Tuning a minibinder against a Corynebacterium phosphatase domain protein

The target is a phosphotyrosine protein phosphatase I domain-containing protein from Corynebacterium, and the sequence used here may be just one domain of it.

Target sequence: MSEVLFVSSSNMGLSRVLEGLLRQAAPGLTVLSAGISIDDDDRGLDEDARRALCEVGARCDGDPHQLTPSLADSADVVIVVGKIDVSDYIAPDVETERWEYDDPADRGIYGYSRYAELRDFFTLRVNTLAERFAA

Starting design, a 77-residue minibinder: SLDFSSYRIDFDSPEFRAFVEEVAGGPFLEPYLAILRRGGPRALTAFYYSVYYFLPEEEREAFSRRFLEFAERHNAQ

Modelled complex:
């Protein structure tokens, strides 16, 4: 069974949205997410991210997880979201993709609206990725 | 950084459907239209960036001009 790992900074929002979307689109995949700079006090999922997922019938339960080399090594592909530096965590032989995006916050769009735009933006990429594993 | 949230585009028009098929391709036309119908102007910005980041870097400026020209021409406002 193939495993996909999404990586973001906090693992409270965007990587969790992507995890929920891909799990919905490809229920036969193992889908995980992690962050490089998690807060030990963070629990659950950003409420606005949760709302954006719920709106399309998706979910992402559980708490944030710290990215480790062991976690990255176990994945068949690691998807690094945005421009974060993951070089301390991901060996060169690990299949890795970088998914760039325009952050709606740079246009003054925050909260639920920010996550809804990001959800819609990433849907194409998630569906394309799901198709790669459906063979 | 472009934002299309102030634009009002008829997502059911033949012109828009043709444009989506041109820039995103036929197999993804209906999934994109479904997202746009649900999300409205917010989803239009998401759609724009979806194509933008799939394109080779050297094609992005031309795509941005084409998208903006289409949006301006078809904005019902």

The site centers on a helical stretch of the target, where acidic E117 and D120 lie among hydrophobic A116, F121 and L124. Beside it is a loop bearing E100, Y101 and D102, with R107 nearby. The binder meets this surface with its second and third helices and its N-terminal loop.

Every structure and binding outcome here is computed, and none has been measured. Each variant changes one binder residue in the best design so far, called the incumbent.

Is binding impaired by H74N? The binder's H74 sits in helix 4 and makes no lasting contact with the target. No, predicted binding is preserved. The asparagine stays clear of the target too, so this exchange of polar residues probably gives the interface nothing to respond to. The starting design remains the incumbent.

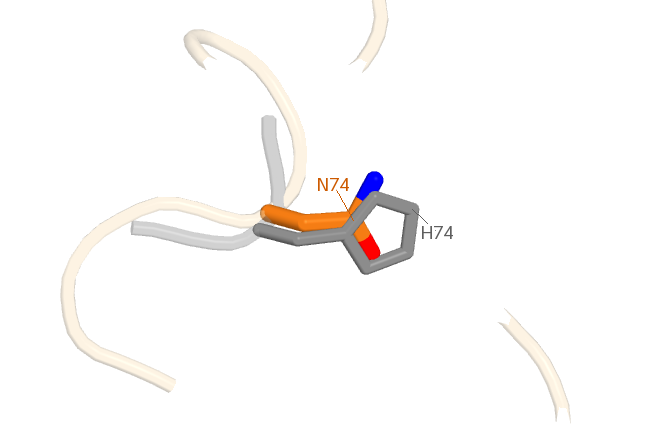
H74N, with the old side chain in gray and the new in orange; target residues would be blue, but none is close enough to draw. Only one of the repeated predictions is pictured each time, with dashes for its possible hydrogen bonds; only those that persist from model to model count as bonds in the text.

Is I35L a gain or a loss for binding? I35, in the binder's helix 2, rests against the target's D120 and T123. Seemingly a loss, and a large one. The variant cannot be placed on the target with any confidence, so it is dropped. Leucine matches isoleucine in size but branches farther from the backbone, which suggests that shape matters here as well as hydrophobicity.

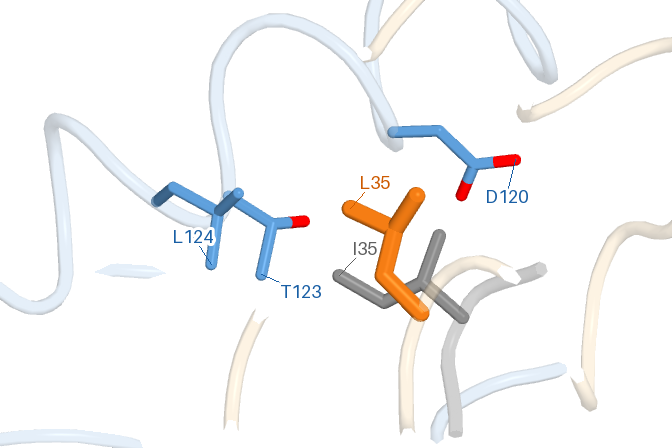
I35L beside the target's D120, T123 and L124.

Would I9L make the binder better? I9 lies in a binder loop and has no regular contact with the target. Probably, yes: predicted binding improves, and I9L joins the incumbent. The leucine does not engage the target either, and the binder's Y53 loses its contact with the target's D102. The contacts do not explain the gain, though the loop may settle better against the rest of the binder.

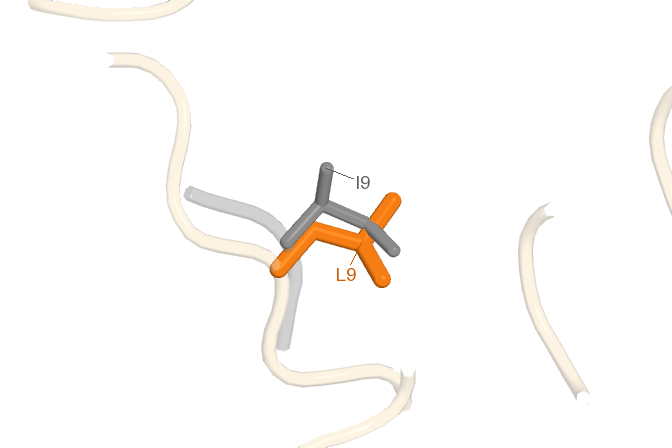
I9L, with no target residue near enough to show.

Is Y49L a neutral change as far as binding goes? Y49, on the binder's helix 3, lies against the target's D102 and F121. No, it is predicted to be detrimental, and the tyrosine stays. Leucine still reaches both residues, so the difference may lie in how well it fits them. A broad aromatic ring with a polar tip plausibly suits a spot between a phenylalanine and an aspartate better than a smaller aliphatic group does.

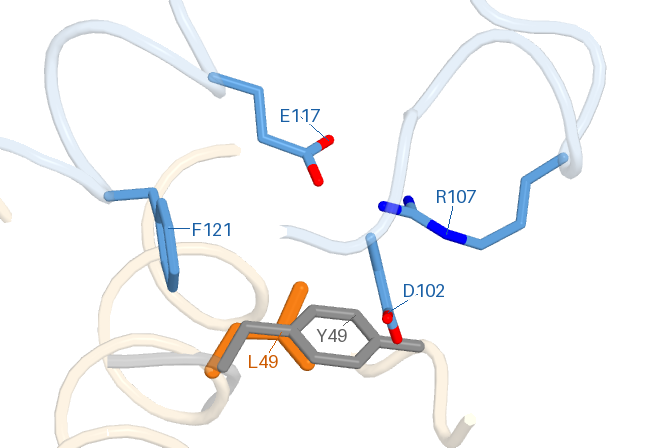
Y49L among the target's D102, R107, E117 and F121.

Gain, loss or no change from Y49V? This mutation replaces the same tyrosine, again where it meets the target's D102 and F121. A large predicted loss, with no reliable binding arrangement emerging. Valine is shorter than leucine and less comfortable in a helix, so it may both leave a gap and unsettle helix 3. The incumbent keeps Y49.

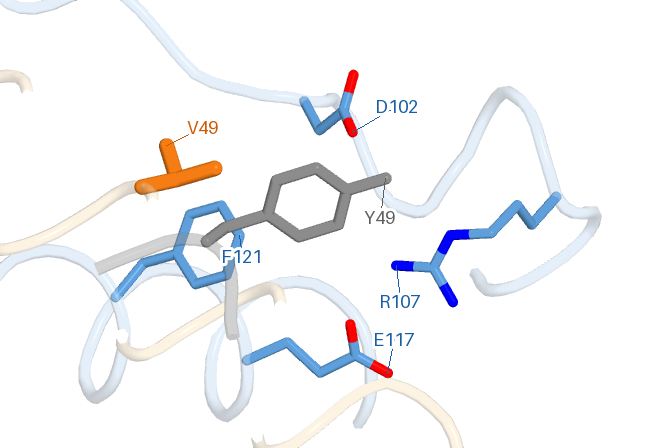
Y49V with the target's D102, R107, E117 and F121.

How does F54L alter the interaction between binder and target? F54 belongs to the binder's helix 3 but has no consistent contact with the target. The modelled interaction is enhanced, and F54L is carried forward with I9L. The leucine also stays off the target. One turn away, however, the binder's S50 trades its hydrogen bond to the backbone of the target's F121 for a packing contact with that residue. The smaller side chain may let helix 3 seat a little differently.

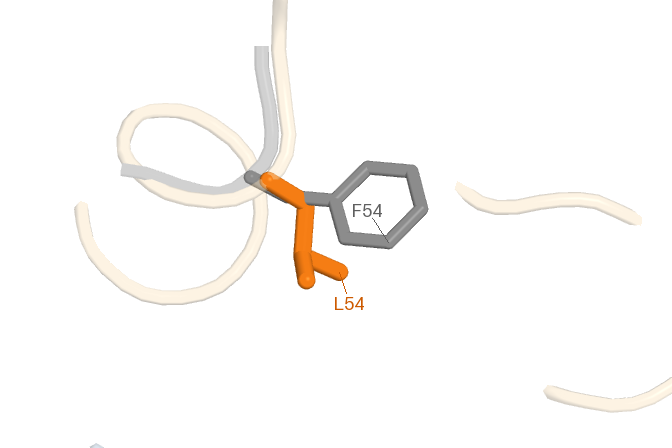
F54L, with no target residue within drawing range.

Is binding impaired by Y53R? In the incumbent, Y53 of helix 3 touches the target's E100, Y101 and F121. Yes, predicted binding is severely impaired, and Y53 is retained. The arginine looks attractive on paper, forming salt bridges with E100 and D102 while still touching Y101 and F121. The likely lesson is that a flat ring next to these target aromatics is worth more than charge pairs, which must compete with water.

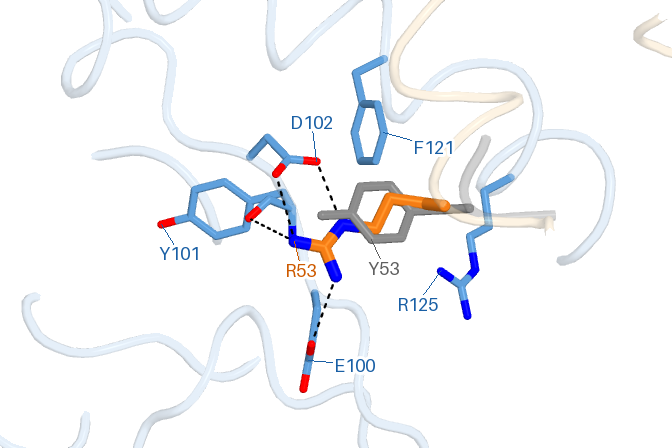
Y53R near the target's E100, Y101, D102, F121 and R125.

Does D3E come out as a gain or a loss? D3, in the binder's N-terminal loop, lies against the target's R107 and forms a salt bridge with it. Seemingly a loss in predicted binding, so the aspartate stays. Glutamate keeps both interactions with R107, but its negative charge also sits near the target's E117. Repulsion could contribute, as could the cost of holding a longer, more flexible side chain in place.

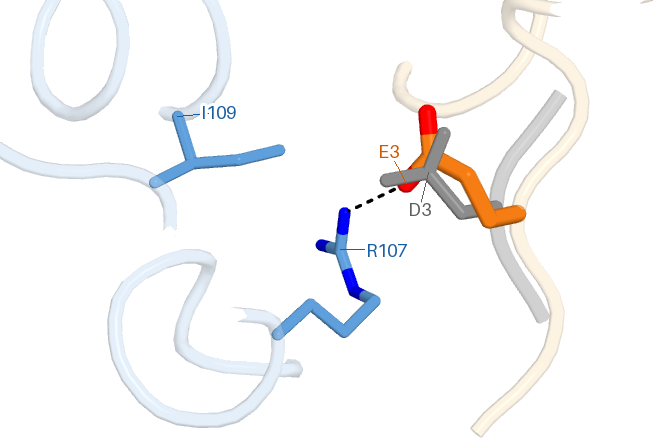
D3E alongside the target's R107 and I109.

Would Y32W make the binder better? Y32, on the binder's helix 2, leans on the target's L124. Probably, yes, and the predicted improvement is large. Tryptophan meets the same leucine, and elsewhere the binder's R42 picks up a contact with the target's E117. The larger double ring probably covers the hydrophobic side chain of L124 more fully. The incumbent is now I9L/Y32W/F54L.

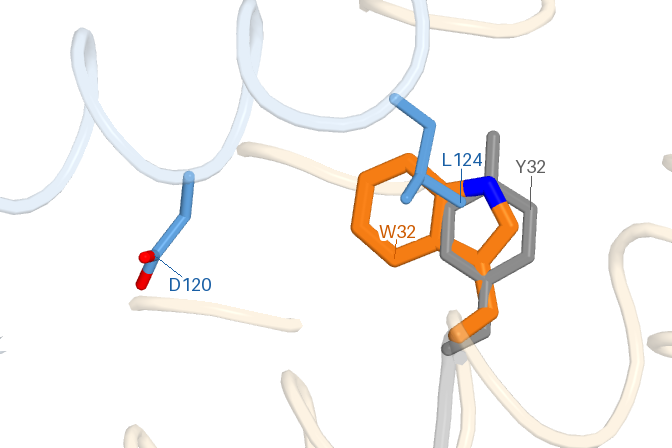
Y32W next to the target's D120 and L124.

Is Y49K neutral for binding? The binder's Y49 still sits against the target's D102 and F121. No, the prediction is that it is detrimental, and it is not adopted. Lysine touches both residues and adds a salt bridge to D102, but it also brings positive charge near the target's R107. The binder's R42 gains a salt bridge to D120 and a hydrogen bond to the backbone of A116, without rescuing the variant. Since leucine and valine also fall short, the missing aromatic ring is the likeliest common cause.

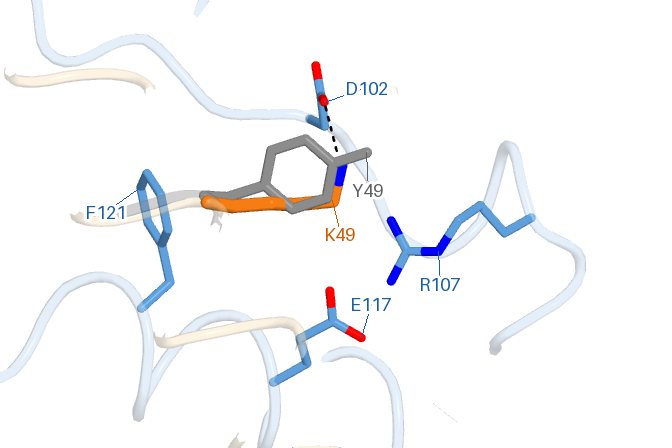
Y49K among the target's D102, R107, E117 and F121.

Gain, loss or no change from A46Y? A46, in the binder's helix 3, nestles against the target's E117, D120 and F121. A heavy predicted loss, leaving no trustworthy model of the complex. An alanine that already touches these residues implies a very close approach, and a tyrosine probably cannot fit without pushing the proteins apart. The alanine stays.

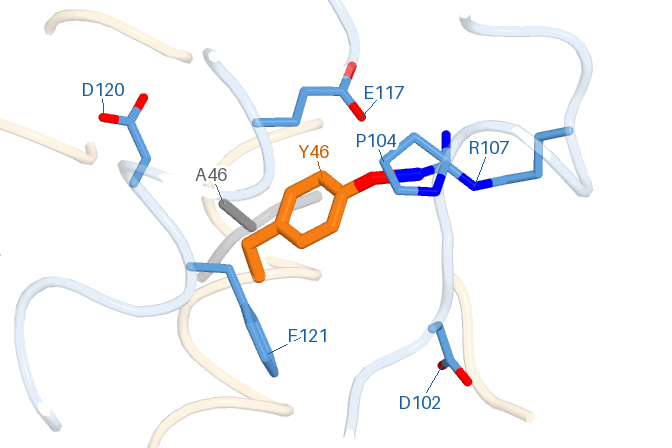
A46Y with the target's D102, P104, R107, E117, D120 and F121.

What does W32Q do to the interaction? The incumbent's W32 rests on the target's L124. The modelled interaction is greatly diminished, so tryptophan is kept. Glutamine has no lasting contact with the target, and the binder's P31 and I35 lose hold of L124 as well, while its F28 picks up the target's N127. With tryptophan ahead of tyrosine and glutamine far behind tryptophan, a large aromatic here appears to anchor a whole hydrophobic cluster.

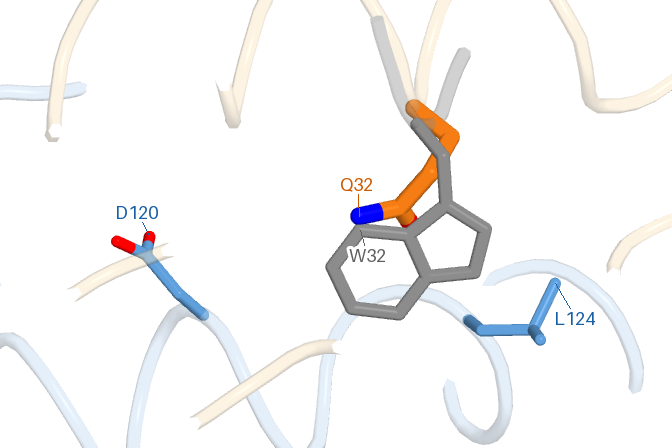
W32Q beside the target's D120 and L124.

Is binding impaired by R38V? R38, on the binder's helix 2, forms a salt bridge with the target's D120 while sitting near the like-charged R119. Yes, it is predicted to be impaired, and the arginine remains. Valine makes no stable contact with the target, and the binder's F28 slips off L124. The reach to D120 seems to be worth more than any relief from repulsion by R119.

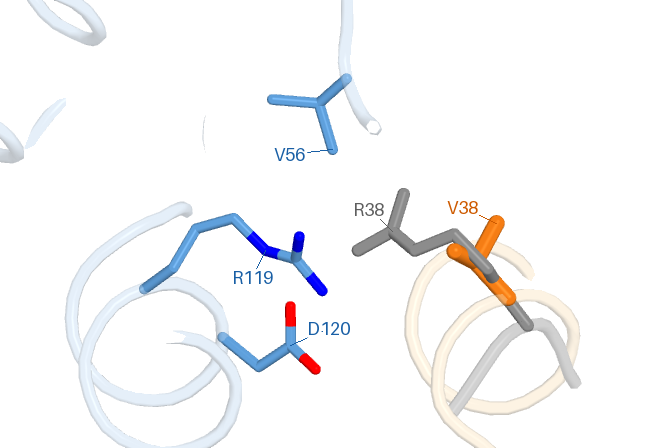
R38V near the target's V56, R119 and D120.

Should we expect a gain or a loss from S1N? The binder's first residue hydrogen-bonds to the target's D102 and touches R107. Seemingly neither: the prediction is a wash, and the incumbent keeps its serine. Asparagine reproduces both interactions, which suggests that either small polar residue can do this job.

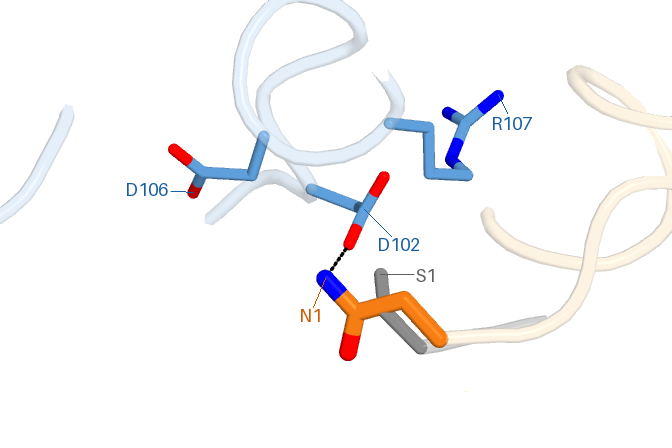
S1N with the target's D102, D106 and R107.

Would R38I make the binder better? Here again the mutation replaces the arginine that pairs with the target's D120 close to R119. Probably not; predicted binding looks worse, and R38 is kept. Isoleucine, like valine, fails to engage the target. The extra carbon evidently cannot substitute for a long side chain with a positive tip, supporting the idea that the salt bridge matters.

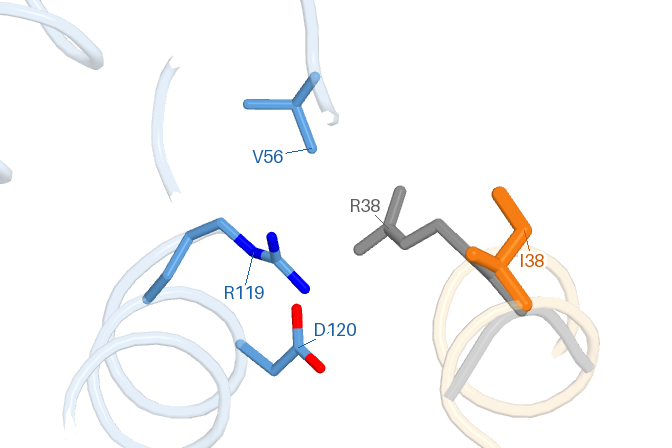
R38I near the target's V56, R119 and D120.

Is D3Y a neutral change? The incumbent's D3 touches the target's R107 and forms a salt bridge with it, and by now it also lies near the like-charged E117. No, it is computed to be detrimental, so D3 stays. Tyrosine still touches R107 and removes the repulsion from E117, but gives up the salt bridge. Because glutamate keeps that bridge and also does worse, the position seems to prefer both a negative charge and a short side chain.

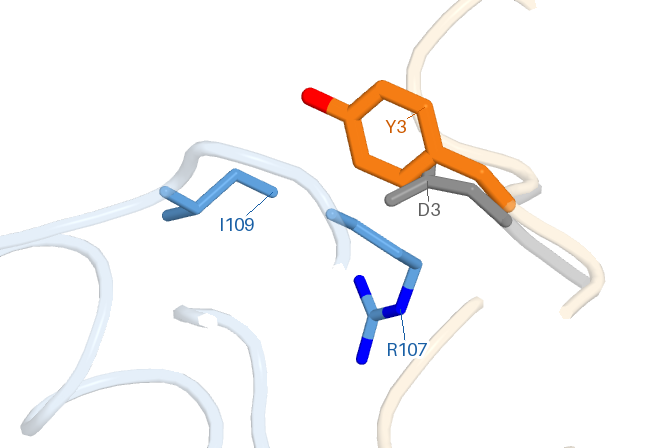
D3Y alongside the target's R107 and I109.

The best design overall is I9L/Y32W/F54L, which is predicted to bind far better than the starting design and has a confidently modelled interface.

Final sequence: SLDFSSYRLDFDSPEFRAFVEEVAGGPFLEPWLAILRRGGPRALTAFYYSVYYLLPEEEREAFSRRFLEFAERHNAQ

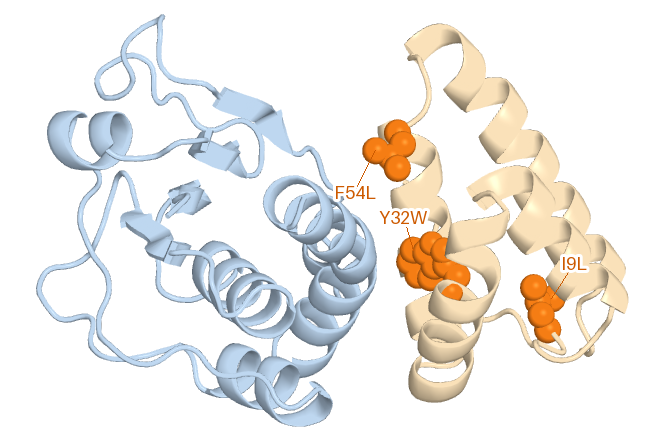
The whole final complex, with the target in pale blue, the binder in pale orange and the side chains that differ from the start as orange spheres.

For this target, the predictions favor close hydrophobic and aromatic packing around its L124 and F121. L124 is best covered by tryptophan at binder position 32, supported by F28, P31 and an isoleucine at 35. Around F121 and the target's E100 to D102 loop, the preferred residues are tyrosines at binder positions 49 and 53, with a small alanine at 46 where the helices come close. Away from the interface, leucines at 9 and 54 are favored, probably through indirect effects.

At the edges, the models favor arginine at binder position 38 to reach the target's D120, aspartate at 3 to pair with R107, and serine or asparagine at 1 to hydrogen-bond with D102. They argue against bulk at 46, leucine at 35, glutamine at 32, short hydrophobics at 38, and glutamate or tyrosine at 3. They also warn against giving up the ring at 49 or 53, even for a new salt bridge to the target's acidic loop.